# A nanobody against a Bacteroidota DUF2442 protein

The target is a DUF2442 domain-containing protein from Bacteroidota, and the sequence used may be just one domain of it.

Target sequence: MKNIIPYLKSATALPGYNLLVEFEDGIKGMIDLSAWKGKGVFQYWNDENNFKHFTITSDKKIEWNEDIDMDPDAFYLKLIGKTFEEYAGNKQLLRYSD

The binder is a 119-residue nanobody (VHH), numbered sequentially along its chain rather than by an antibody scheme.

Starting design: EVQLLESGGGLVQPGGSLRLSCAASGRLSGISIMAWFRQAPGKERELVSEILLPDNIYYADSVKGRFTISRDNSKNTLYLQMNSLKPEDTAVYYCNAVKRIGRDYYRYWGQGTLVTVSS

Co-folded model of the target and the binder:
């Protein structure tokens, strides 16, 4: 069995700086991002329309602008209640620098 | 490439406190998972704490209630506040970041910072 976090399938902005996310394995849930609003680059979200307009990139990240992106792997792990180490473990880790 | 540099280690008496810092440099896009590990002499490296989101934090049972992990998103800096230190906390502490590219995970380590708790 692969211990690779599934790709993000879809994301929908909800009121209060929440995202409803769904992963390719069917895991679905709500992620509250309100704690980020107004801090540094996230001042961009002070206009809620900016929060609502994002893309899912070809490498399956969520991107609002060139300064703001998020890796949905953290969302998946939160939804399933696992640490990265528990889910992926050292068996899944490849060390390629450069 | 991501480079991590730990600081803040040192010699401290039992019951004392230290604050470790991990400065991340280079391209951090795609890094969502950061952690502190430690390795005591003669032992395997073990996970101390992992942070995914500000409200999604793991602590090993041996440090829960005494250590606090945090991440400053504006400075790309990871912290570990260590209180009520015990001799068994003596170890080299390593900052860790995981970056995903496609279906591969890349793990980056700092060089480590030594914490010695000795009476």
């Amino acid at each position: 069995m692969k211990n690779i976090i599934p790709y993000l399938k879809s994301a929908t902005a909800l009121p209060g700086y929440n995202l409803l996310v769904e992963f390719e394995d069917g895991i679905k849930g709500m992620i509250d991002l309100s704690a980020w609003k107004g801090k540094g680059v996230f001042q961009y979200w002070n206009d809620e329309n900016n929060f609502k307009h994002f893309t899912i990139t070809s490498d399956k990240k969520i991107e609002w602008n060139e300064d703001i992106d998020m890796d949905p792997d953290a969302f998946y792990l939160k939804l399933i209640g696992k640490t990265f180490e528990e889910y992926a473990g050292n068996k899944q880790l490849l060390r390629y620098s450069d | 490439e991501v480079q991590l540099l730990e600081s803040g280690g040192g010699l401290v008496q039992p019951g004392g406190s230290l604050r470790l810092s991990c400065a991340a440099s280079g391209r951090l896009s795609g890094i969502s998972i950061m952690a502190w590990f430690r390795q005591a002499p003669g032992k395997e490296r073990e996970l101390v704490s992992e942070i995914l989101l500000p409200d999604n934090i793991y602590y090993a049972d041996s440090v829960k209630g005494r250590f606090t992990i945090s991440r400053d998103n504006s400075k790309n800096t990871l912290y570990l506040q260590m209180n009520s230190l015990k001799p068994e906390d003596t170890a080299v502490y390593y900052c860790n970041a995981v970056k995903r590219i496609g279906r591969d995970y890349y793990r980056y380590w700092g060089q480590g910072t030594l914490v010695t708790v000795s009476s």

The site spans the target's helical residues around W36, from D73 to K78 and at F84 and E85, along with the strand through D69 and D71 and the N-terminal loop at I5 and Y7. All structures and outcomes here are computed, and none has been checked by experiment. Each design mutates the running best, initially the starting design, and is compared with it.

## The CDR2 flank and CDR3

Y58I, in CDR2, is predicted to impair binding. Isoleucine still lies against target T83, but the hydrogen bonds from binder S29 to target D69 and from binder E50 to the target's E85 backbone disappear, while binder S32 gains one to target D71. The broad ring may seat the binder better than a shorter, branched side chain does.

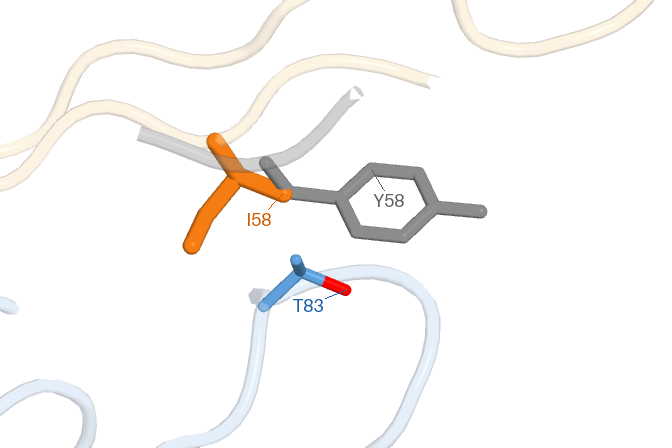
Y58I beside target T83, with the old side chain in gray, the new one in orange and target residues in blue. Dashes in these pictures mark polar contacts in a single prediction; a bond that most other predictions lack is treated as absent in the text.

R103W, in CDR3, leaves predicted affinity about the same. Tryptophan keeps arginine's packing on target Y7 and also reaches target D59 and K60. Binder Y105 meanwhile trades its contacts with target I5 for a hydrogen bond to target D73, so gains and losses may cancel.

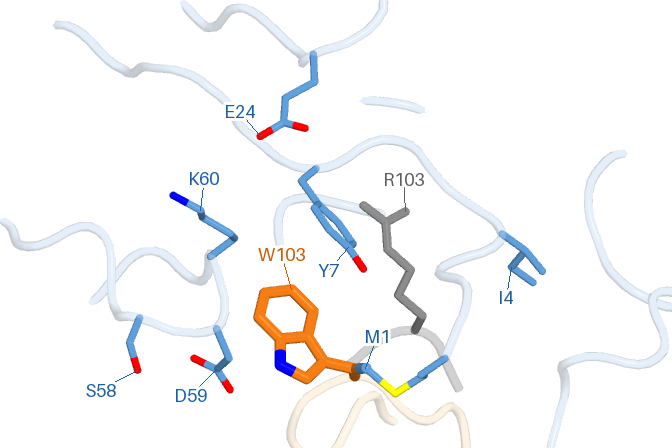
R103W with target I4, Y7, D59 and K60.

With R103E, the modelled interface is also essentially unchanged. Glutamate leaves target Y7 and only grazes target K2 and I4. Tolerance of a charge reversal suggests that this position contributes little.

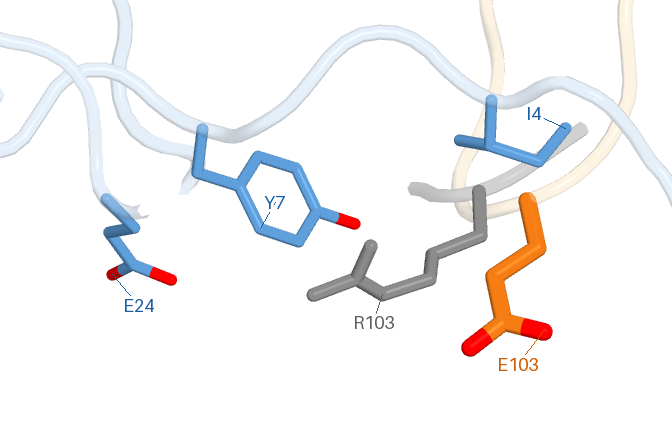
R103E with target I4, Y7 and E24.

Predicted affinity decreases with R100Y, in CDR3. Arginine forms a salt bridge with target D73, hydrogen-bonds to the target's I5 backbone and rests on target Y7. The mutant cannot be placed reliably, so its contacts are unknown, but losing a long, positive side chain that links these regions is a plausible cause.

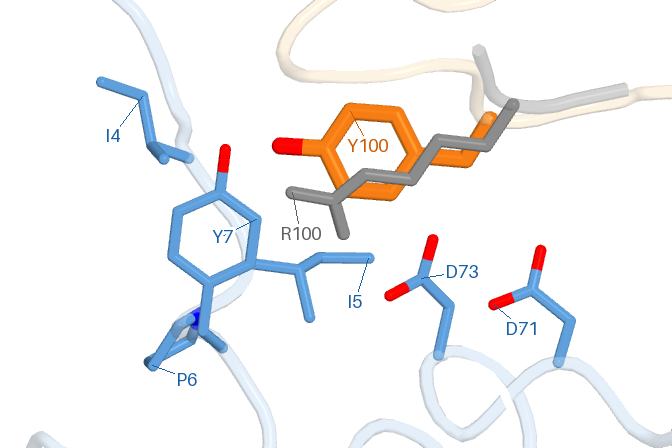
R100Y with target I5, Y7 and D73.

R107L, in CDR3, makes no appreciable difference to predicted binding. A salt bridge with target E85 gives way to packing on target F84 and Y96, and hydrophobic contact may make up for the lost charge pair. The starting design remains the running best.

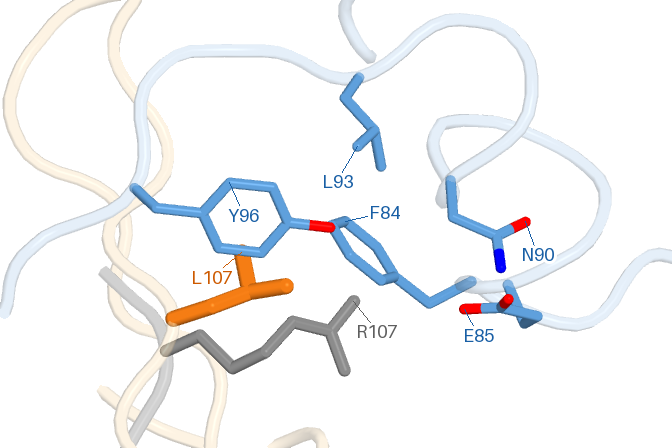
R107L with target F84, E85 and Y96.

Y106R, next door, is predicted to improve binding. Neither tyrosine nor arginine holds a steady contact with the target, so the contacts do not explain the gain. This design becomes the running best.

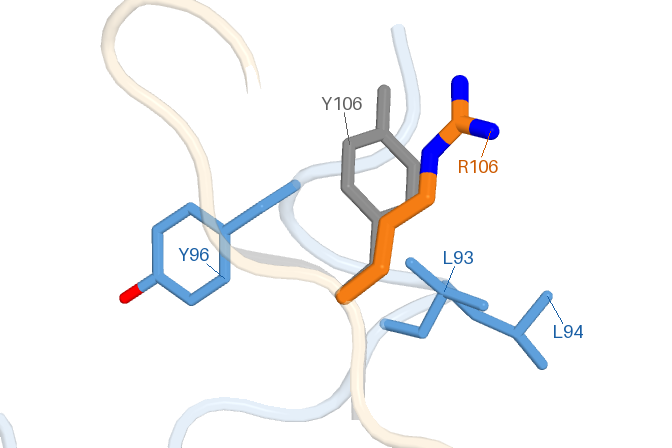
Y106R with target L93, L94 and Y96.

## CDR1 and CDR3 along the strand and N-terminal loop

The modelled interface improves with I31S, in the binder's CDR1. Isoleucine makes no lasting contact, whereas serine sits against target M70 and hydrogen-bonds to the target's D71 backbone. Binder G30 gains a backbone hydrogen bond to target W36 and loses one to target D69. A small polar side chain probably lets the loop settle closer to the strand. I31S joins Y106R in the running best.

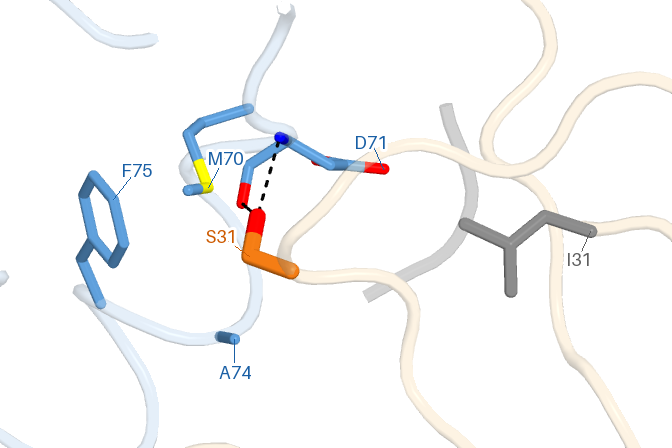
I31S with target M70, D71, A74 and F75, the old binder laid onto the new pose.

I101R, in CDR3, has no clear effect on predicted affinity. Neither side chain engages the target consistently, so the added charge appears to find no partner.

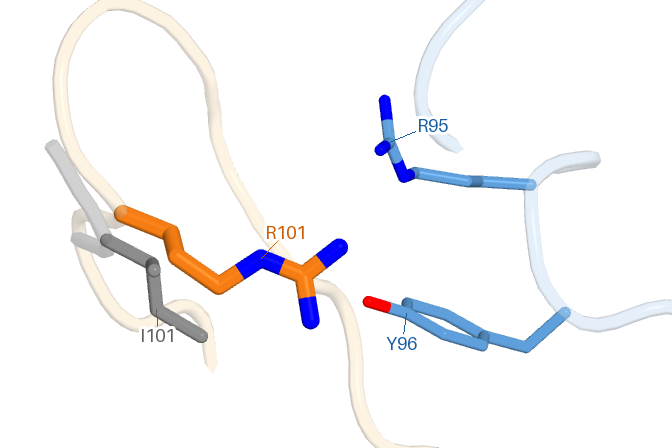
I101R with target R95 and Y96.

Predicted binding holds steady with G102R. This CDR3 residue hydrogen-bonds to target Y7 through its backbone, which arginine does just as glycine did, with no new side-chain contact.

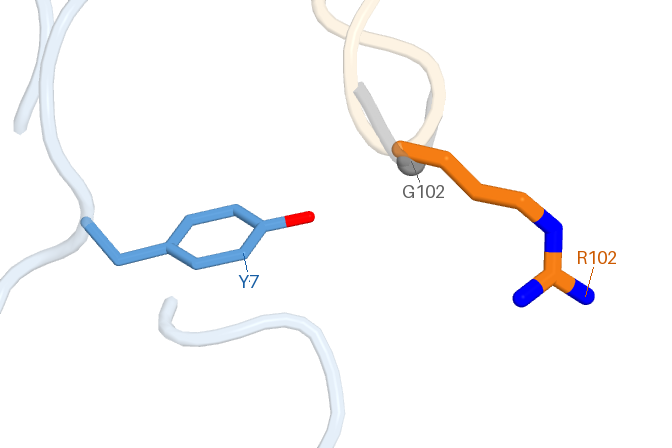
G102R with target Y7.

R106Y restores the original tyrosine, and predicted affinity stays about level. Position 106 again has no stable contact. Elsewhere, binder S29 gains a hydrogen bond to the target's D69 backbone and the backbone of binder R100 gains one to target K61, while binder G102 loses its bond to target Y7. Arginine's earlier advantage may therefore depend on context or be fragile, though R106 stays in the running best.

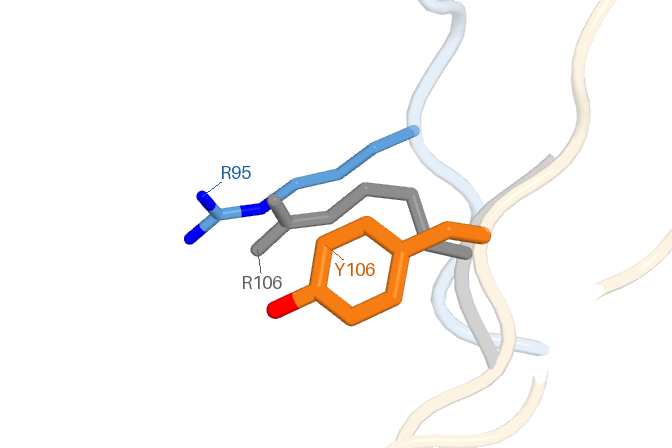
R106Y with target R95.

With D104T, in CDR3, the modelled interface neither improves nor deteriorates. Aspartate's salt bridge with target K2 is lost, and threonine forms nothing steady in its place. A charge pair at the chain's end, probably exposed to water, may be worth little.

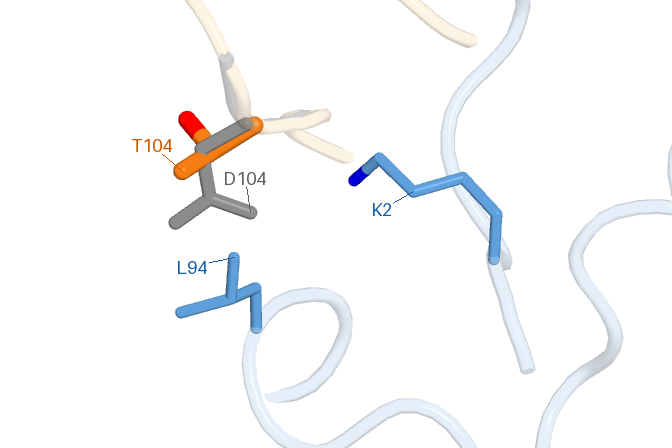
D104T with target K2 and L94.

G30R, in CDR1, yields much the same predicted affinity. Arginine keeps the main-chain hydrogen bond with target D69 that glycine makes in the running best, packs against target F42 and M70, and bonds to the target's D67 backbone. Glycine's bond to target W36 goes, as does binder P54's contact with target A35, perhaps offsetting the additions.

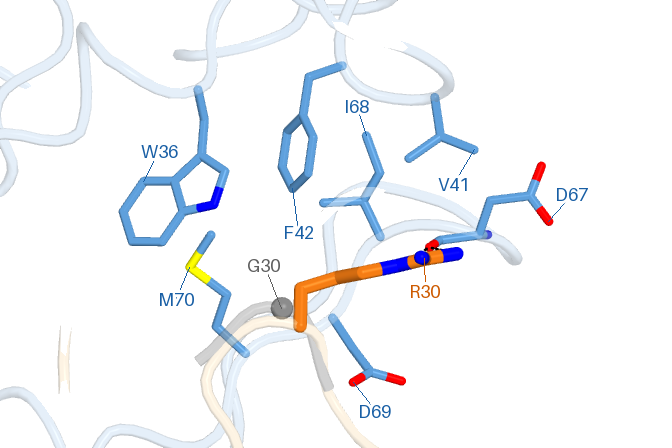
G30R with target W36, F42, D67, D69 and M70.

R103Q is predicted to be neutral for binding. Glutamine stays against target Y7 and adds a hydrogen bond to it, while binder Y105 loses touch with target A88. Aromatic, acidic and neutral polar replacements thus all fare about as well as arginine.

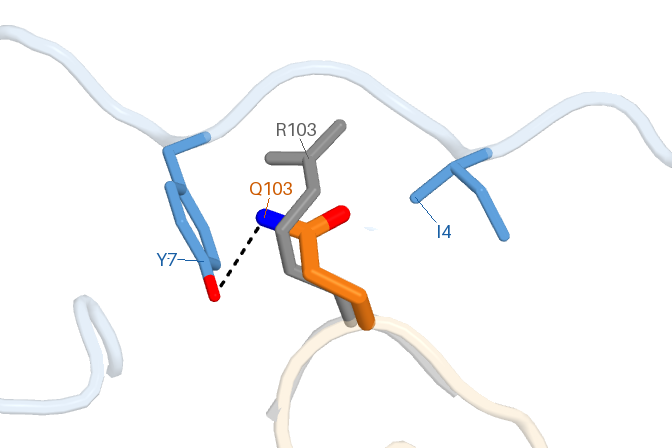
R103Q with target I4 and Y7.

Predicted affinity hardly moves with D104E. Despite keeping the negative charge, the longer glutamate does not hold the salt bridge with target K2, and binder R103 slips off target Y7. As with threonine, the bridge looks dispensable.

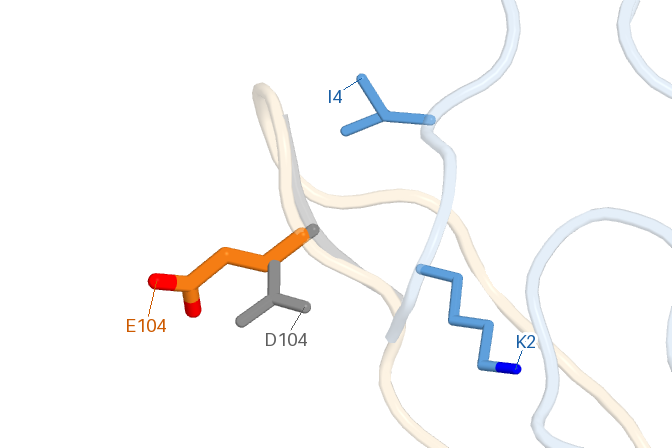
D104E with target K2 and I4.

Y105F, in CDR3, leaves the modelled interface comparable. Removing the hydroxyl costs the hydrogen bond to the target's I5 backbone. The ring stays on target I5 and F84, giving up target I4 and A88 but meeting target D73. Its packing seems to matter more than the hydroxyl. The running best is still I31S/Y106R.

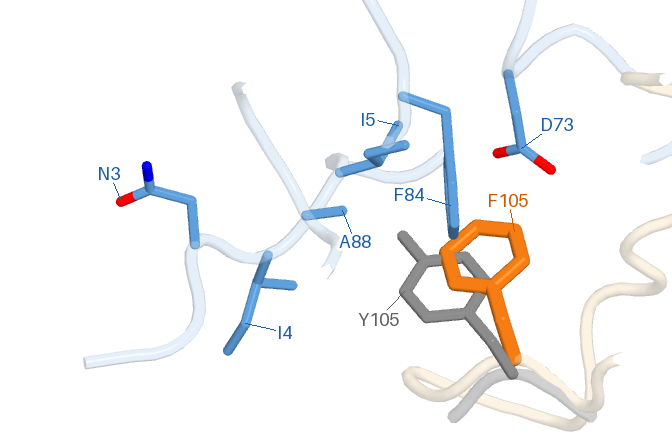
Y105F with target I4, I5, D73, F84 and A88.

## CDR2 on the helix and the CDR1 rim

Predicted affinity is higher with N56F, in CDR2. Asparagine touches only target K78, whereas phenylalanine spreads across target L77, K78, G81 and K82. Binder S31, I33 and L52 also gain packing on target F75, D73 and T83, respectively. The ring probably helps by covering nonpolar surface at the helix end, including the hydrocarbon stems of the lysines. N56F is carried into the running best.

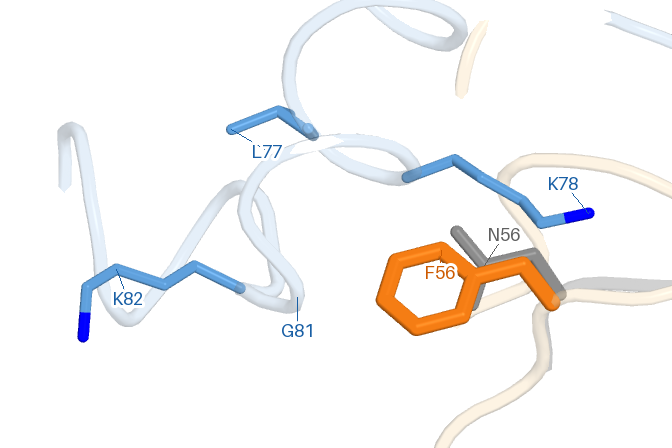
N56F with target L77, K78, G81 and K82.

The modelled interface deteriorates sharply with L53Y, also in CDR2. Leucine nestles among target I31, A74, F75 and K78. Tyrosine loses target A74, extends to target D32, L33 and W36, and hydrogen-bonds to the D32 backbone, while binder F56 comes off target L77. The larger side chain may overfill the pocket and displace the loop, outweighing its new contacts.

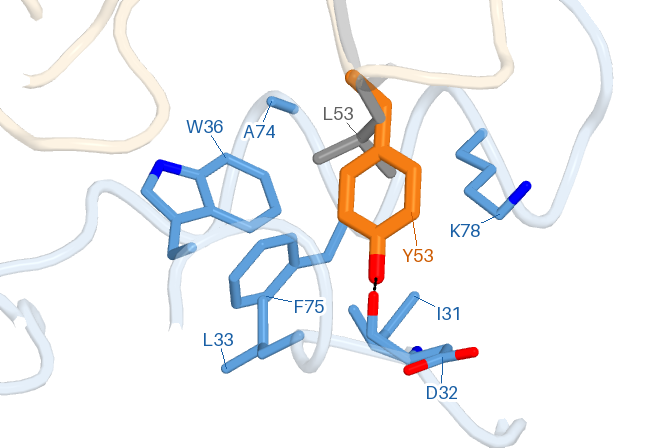
L53Y with target I31, D32, L33, W36, A74, F75 and K78.

R27K, in CDR1, produces no real change in predicted affinity. Arginine forms a salt bridge with target D69, lies against target D67 and hydrogen-bonds to the target's E66 backbone. Lysine sustains none of these, which suggests that these rim contacts add little. R27 is retained.

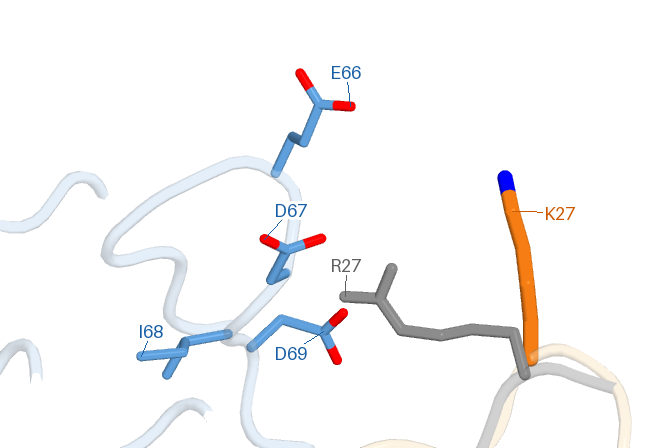
R27K with target E66, D67, I68 and D69.

## The assembled interface

The best design overall is I31S/N56F/Y106R. Its predicted affinity is far higher than that of the starting design, and its interface is modelled with confidence.

Final design: EVQLLESGGGLVQPGGSLRLSCAASGRLSGSSIMAWFRQAPGKERELVSEILLPDFIYYADSVKGRFTISRDNSKNTLYLQMNSLKPEDTAVYYCNAVKRIGRDYRRYWGQGTLVTVSS

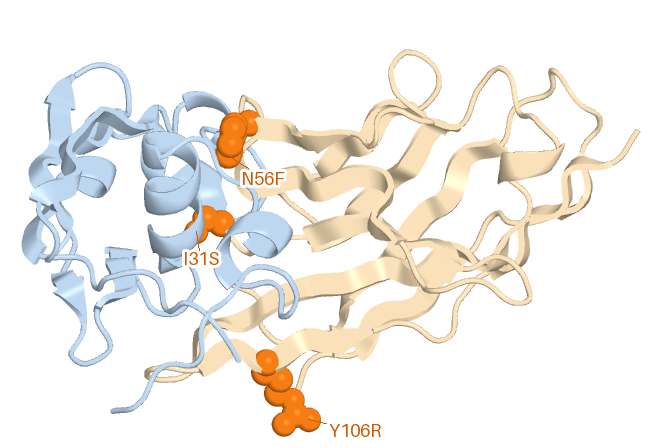
The final complex, with the target in pale blue, the binder in pale orange and the side chains that differ from the start as orange spheres.

## What this target wants from a binder

The predictions favor close-fitting contacts along the target's helix and adjoining strand. On the binder, that means a small polar residue at 31 against target M70 and D71, leucine at 53 in the pocket by target F75, phenylalanine at 56 over target L77 to K82, and tyrosine at 58 on target T83. They also favor arginine at 100, paired with target D73.

Either tyrosine or phenylalanine at binder position 105 covers target I5 and F84. Binder I33, E50 and V98 also meet target F84, and binder D55 pairs with target K78, but these positions are untested. Binder positions 27, 30, 101 to 104 and 107 tolerate the replacements tried without a predicted gain, and the case for arginine at 106 is uncertain.

The predictions argue against tyrosine at 100, isoleucine at 58 and, above all, tyrosine at 53. Added bulk is favored where it lies across open surface, as at 56, and disfavored where a pocket appears already filled.